An arginine sat near one end of a helix in the target, an EndoU domain-containing protein from Bacillus. Valines, an isoleucine, a lysine and a tyrosine followed it along the helix, and a neighbouring strand made up most of the remaining site. The binder was a nanobody (VHH).

Target sequence, possibly one domain of the protein: MLDTSLTIGGAFFPKDWNRVQVVDSIKEAYTNRVQIAPNKYVGQTSSGFKVEMIIENGEITTAYPKYTRR

Starting nanobody: QVQLQESGGGLVQPGGSLRLSCAASGRTDGSFAAGWFRQAPGKGREFVASINLLVGGTDYTDSVKGRFTISRDNAKNTMYLQMNNLKPEDTATYYCARWWSFRRSRSDKSPDHWGQGTQVTVSS

All structures and effects below came from computation, and none was measured in an experiment. Numbering ran sequentially along each chain, without an antibody scheme. Every mutation was made in the nanobody, on the best design so far, called the reference.

Design 1 introduced T28I and G30P into CDR1. The starting nanobody could not be placed reliably on the target, so neither old residue had assignable contacts. The design ranked worse than the start. Its placement was also uncertain, which left no structural explanation.

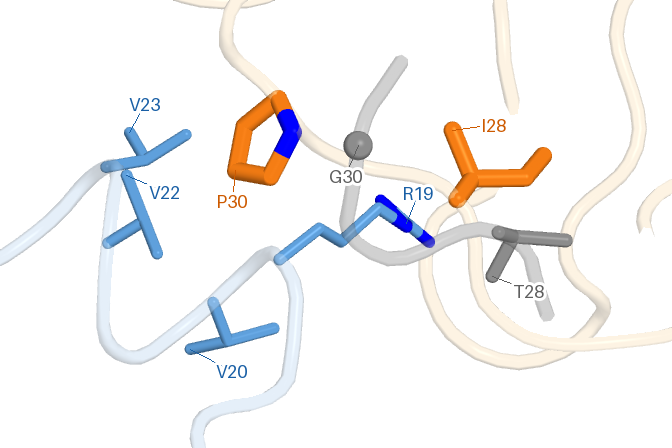
T28I and G30P near target R19, V20, V22 and V23, with the old binder laid onto the new pose, old side chains in gray, new ones in orange and target residues in blue. These views use one predicted model apiece and draw its polar contacts as dashes; the text counts only contacts that most of the models share.

Design 2 made L54I in CDR2 and P111V in CDR3, again with no known contacts for the old residues. It was expected to be a stronger binder and became the reference. The nanobody now had a defined pose, with its I54 against target K27, Y30 and I60, while V111 made no consistent contact. The branched isoleucine may have suited this spot between helix and strand, though V111 could have helped by shaping CDR3.

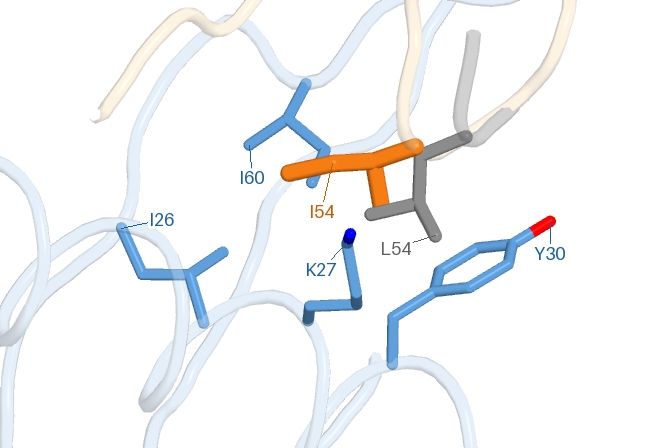
L54I with target I26, K27, Y30 and I60.

Design 3 combined W100Y and F102W in CDR3. W100 had rested on target D3, R19, V22 and V23, and F102 on target L6, I26, I60, T62 and A63. The pair was predicted to be deleterious. Y100 kept only R19, and W102 gained T61 but left I26 and A63. Binder D112 also lost its salt bridge to target R19, and binder R104 its hydrogen bond to the target N57 backbone. A more polar ring at 100 and a bulkier one at 102 may have unsettled the loop.

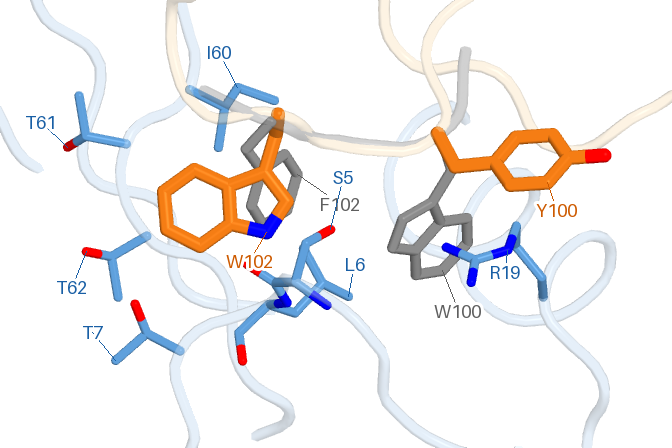
W100Y and F102W among target L6, R19, I60, T61 and T62.

Design 4 paired N52Q in CDR2 with F102L. N52 had only grazed target G58, E59 and I60, while F102 lay among target L6, I26, I60, T62 and A63. This design was superior by the score, and both mutations were carried forward. Q52 packed against E59 and I60 and hydrogen-bonded to the I60 backbone, and L102 settled on I60, T61 and T62. Glutamine's extra methylene probably brought its amide within reach of the strand, although the two mutations were not tested separately.

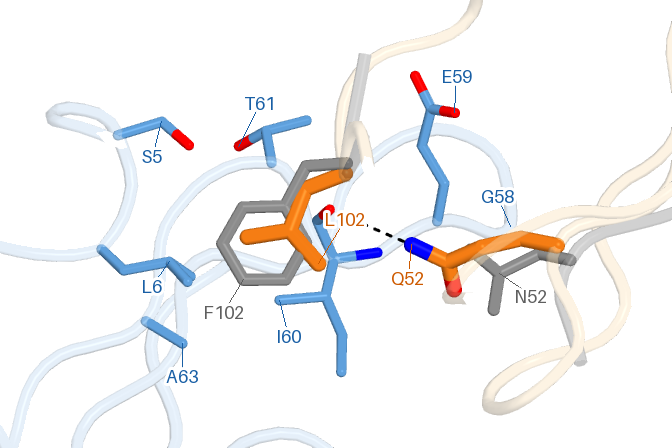
N52Q and F102L beside target L6, G58, E59, I60, T61 and A63.

Design 5 carried G30P and S31A. G30 had lightly touched target R19, V20 and V23, and S31 had brushed V23. The mutations were predicted to impair binding. P30 pressed on V20 and A31 stayed at the edge of V23. Elsewhere, binder L102 gained target A63, but binder I54 lost target I26. Proline may have constrained CDR1 in a way that changed how the other loops sat.

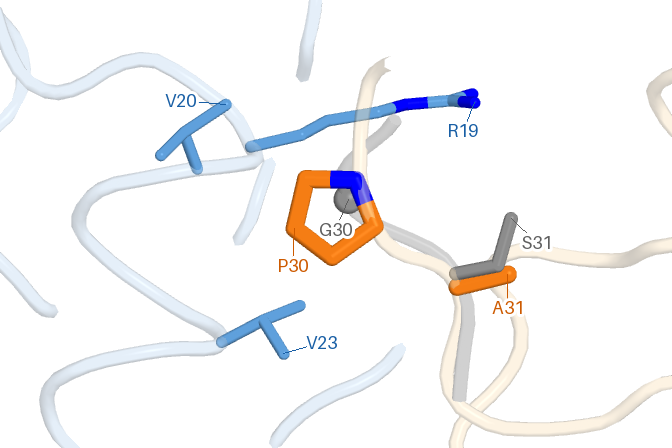
G30P and S31A facing target R19, V20 and V23.

Design 6 made W100E and S101G. In the reference, W100 covered target L6, R19, V22 and V23, and S101 had no lasting contact. The result was expected to be a much weaker binder. E100 merely skimmed R19, and G101 skimmed R19 and V23. The pose moved, taking binder F32 off target V23 and I26, and binder V55 off target I55. A negative charge near the arginine was apparently no substitute for a ring over the hydrophobic residues, and glycine may also have loosened the loop.

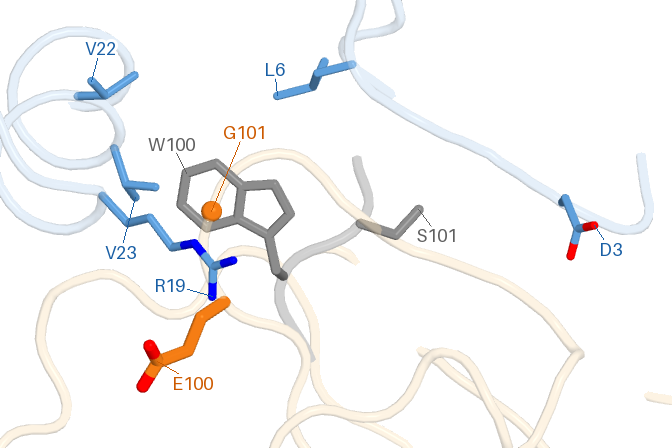
W100E and S101G with target D3, L6, R19, V22 and V23.

Design 7 brought together D29G, G30S, V55T and W100F. D29 had grazed target V20, and G30 target R19, V20 and V23. V55 had lain against target Y30, I55, G58, E59 and I60, and W100 against target L6, R19, V22 and V23. The set was predicted to improve binding and became the reference.

F100 kept the tryptophan's partners, while G29 and S30 touched the helix only lightly. T55 packed against target Y30 and I60 and hydrogen-bonded to the G58 backbone. Binder L102 gained target A63, although binder I54 left target I60, and binder G57 and R104 lost their hydrogen bonds to the backbones of target G58 and N57, respectively. The compact ring and the threonine hydroxyl were plausible contributors, but neither was isolated.

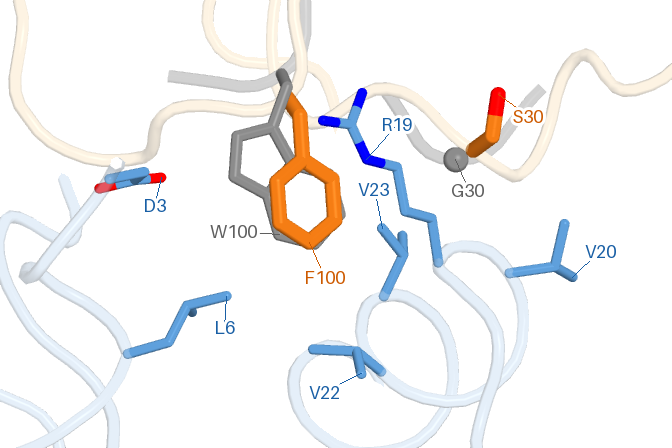
W100F and G30S near target L6, R19, V20, V22 and V23.

Design 8 introduced T55F and F100Q. T55 had contacted target Y30, I60 and the G58 backbone, and F100 had covered target L6, R19, V22 and V23. The design ranked far worse. No reliable pose emerged, so the cause remained uncertain, but the mutations had removed both a hydrogen-bonding hydroxyl and a well-packed ring.

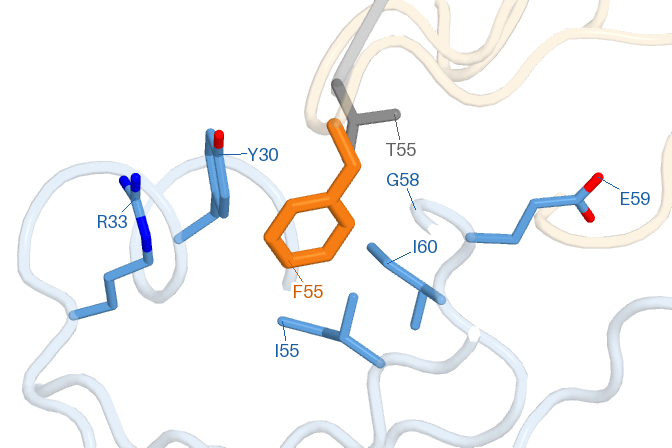
T55F with target Y30, I55, G58, E59 and I60.

Design 9 combined S31M and L102Y. S31 had just reached target V23, and L102 had sat on target I60, T62 and A63. The pair was predicted to be strongly deleterious. M31 found no stable partner, and Y102 traded the strand for target L6, I8 and I26. Binder F100 lost target L6, V22 and V23, suggesting that the larger tyrosine disturbed its neighbour in the loop.

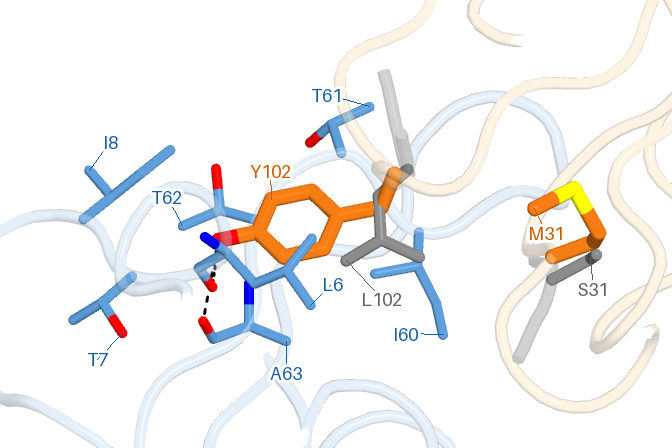
L102Y and S31M, shown with target L6, I8, I60, T62 and A63.

Design 10 placed prolines in CDR2 and CDR3 through G57P and S101P. G57 had brushed target G58 and E59, whereas S101 had no consistent contact. It was far inferior by the score. P57 packed against G58 and E59, and P101 still lacked a partner. The contacts did not explain the loss, though one or both loops may have needed backbone angles that proline could not adopt.

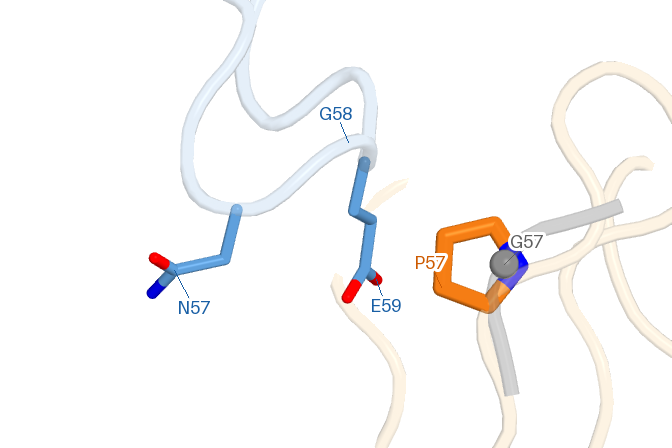
G57P beside target N57, G58 and E59.

Design 11 carried G29E, S30N, S31T and G57P. G29 and S30 had skimmed target R19, V20 and V23, S31 target V23, and G57 target G58 and E59. These mutations were predicted to impair binding severely. The nanobody could no longer be positioned with confidence. G57P had now appeared in two large losses, which made it a suspect, although the larger CDR1 side chains could also have been responsible.

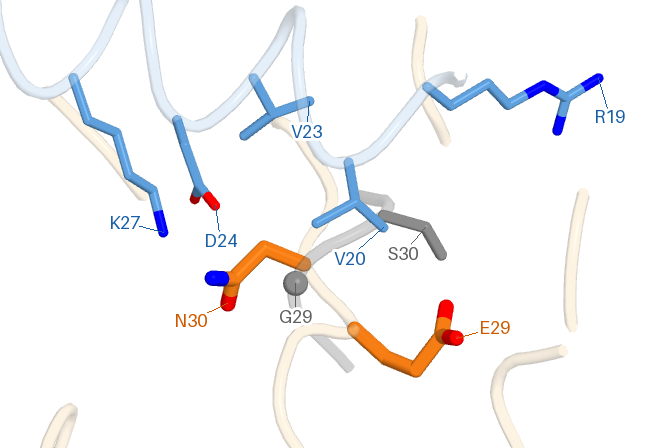
G29E and S30N near target R19, V20, V23, D24 and K27.

Design 12 made G29M and F32Y. G29 had lain at the fringe of target R19, V20 and V23, and F32 had packed against target V23 and I26. A weaker binder was expected from this pair. M29 made no steady contact, Y32 kept the old ring's partners, and binder S30 gained target V20. Binder F100, however, came away from target L6, V22 and V23. Accommodating the added hydroxyl may have displaced that nearby ring.

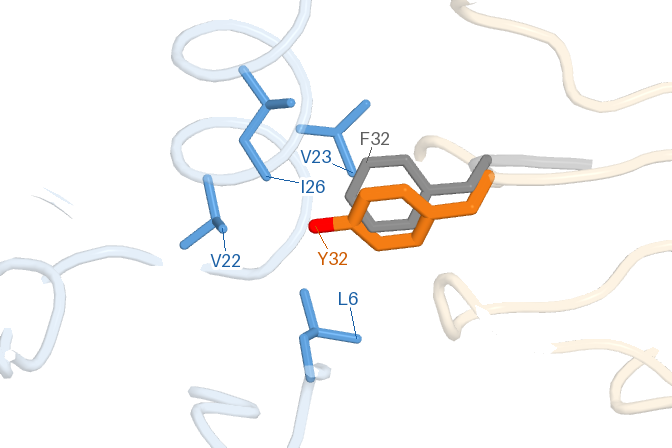
F32Y with target L6, V22, V23 and I26.

Design 13 paired F32Y with F100I. The old rings had shared target V23, with F32 also on target I26 and F100 on target L6, R19 and V22. It ranked far worse than the reference. There was no dependable pose to inspect. Since the loss exceeded that of design 12, isoleucine was probably a poor replacement for the flat ring at 100.

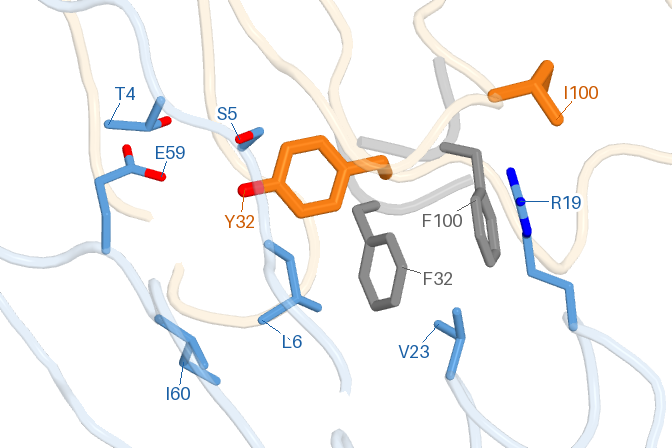
F32Y and F100I, shown with target L6, R19, V23, E59 and I60.

Design 14 introduced S30A, F32V, I54V and L102I. S30 had grazed the target helix, F32 had covered target V23 and I26, I54 target I26, K27 and Y30, and L102 target I60, T62 and A63. The combination was inferior by the score. A30 packed against R19, but V32 scarcely reached V23, V54 lost I26, and I102 kept only I60. The shorter or differently branched side chains likely left the hydrophobic surface underfilled.

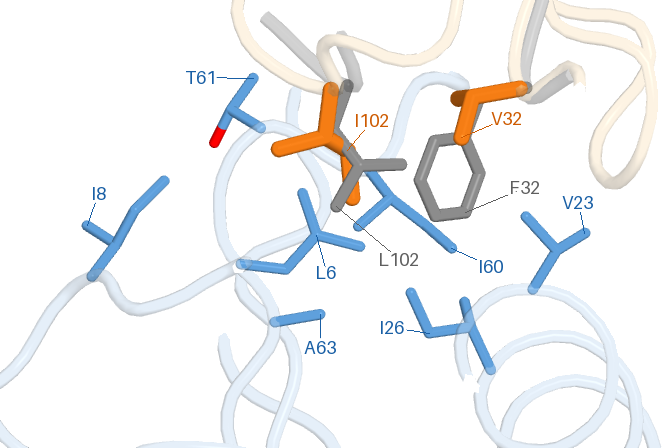
F32V and L102I among target L6, V23, I26, I60 and A63.

Design 15 combined S31T and T55I. S31 had brushed target V23, and T55 had rested on target Y30 and I60 while bonding to the G58 backbone. The mutations were predicted to be deleterious. T31 remained marginal, while the new isoleucine spread over target Y30, I55, G58, E59 and I60 without the hydrogen bond. Binder I54 regained target I60, and binder F100 lost target L6. The extra packing apparently did not repay these losses.

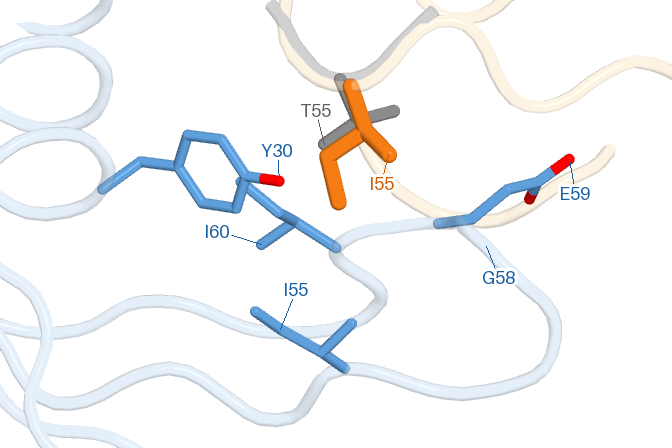
T55I beside target Y30, I55, G58, E59 and I60.

Design 16 made S31I and L102F. S31 had been in slight contact with target V23, and L102 had packed against target I60, T62 and A63. It was expected to be a much weaker binder. I31 still only grazed V23, F102 lay on target T61 and A63, and binder S30 gained target R19. As in design 9, binder F100 lost target L6, V22 and V23. A ring at 102 may have crowded it, though both designs also changed S31.

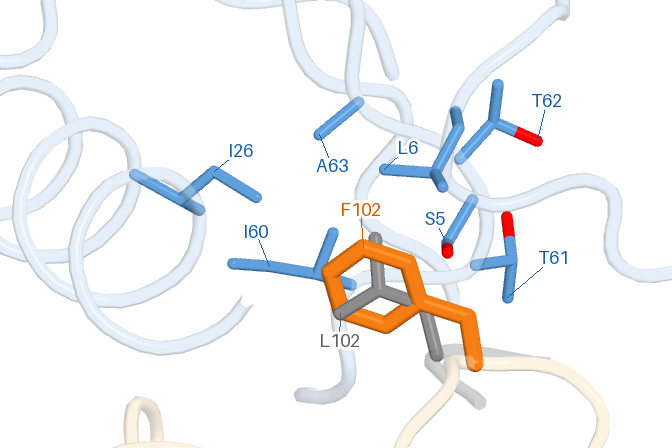
L102F with target L6, I26, I60, T61, T62 and A63.

Design 7 was the best overall and ranked far better than the start, with a confidently predicted interface. It carried D29G, G30S, N52Q, L54I, V55T, W100F, F102L and P111V.

Final sequence: QVQLQESGGGLVQPGGSLRLSCAASGRTGSSFAAGWFRQAPGKGREFVASIQLITGGTDYTDSVKGRFTISRDNAKNTMYLQMNNLKPEDTATYYCARWFSLRRSRSDKSVDHWGQGTQVTVSS

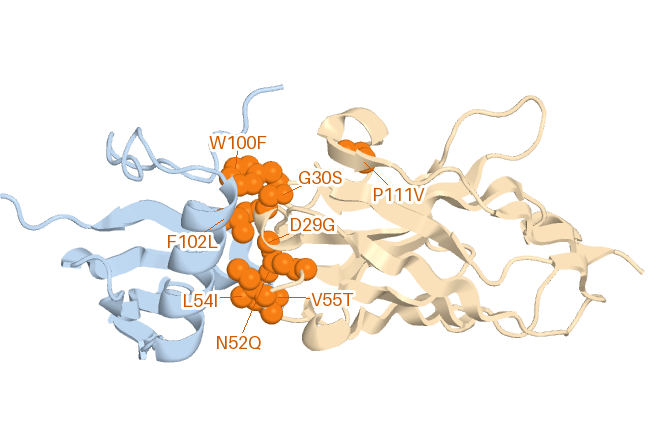
The whole final complex, with the target in pale blue, the binder in pale orange and side chains that differ from the start as orange spheres.

The predictions favored a binder that covered the target's hydrophobic helix face and hydrogen-bonded to the backbone in and beside the adjacent strand. On the helix, this meant phenylalanine at binder position 100 over target L6, R19, V22 and V23, where tryptophan also fitted. It also meant phenylalanine at 32 on target V23 and I26, isoleucine at 54 on target I26, K27 and Y30, and aspartate at 112 paired with target R19. Along the strand, the favored residues were glutamine at 52 and threonine at 55, bonding to the backbones of target I60 and G58, and leucine at 102 on target I60, T62 and A63.

Because mutations always came in groups, the warnings applied to combinations. The predictions disfavored designs with polar or non-aromatic residues at binder position 100, tyrosine at 32, rings or isoleucine at 102, smaller side chains at 32 and 54, or larger hydrophobic ones at 55. Designs that replaced binder S31 or put proline at 30, 57 or 101 also ranked worse. Above all, contacts gained elsewhere never made up for a design in which the ring at 100 left the target's valines.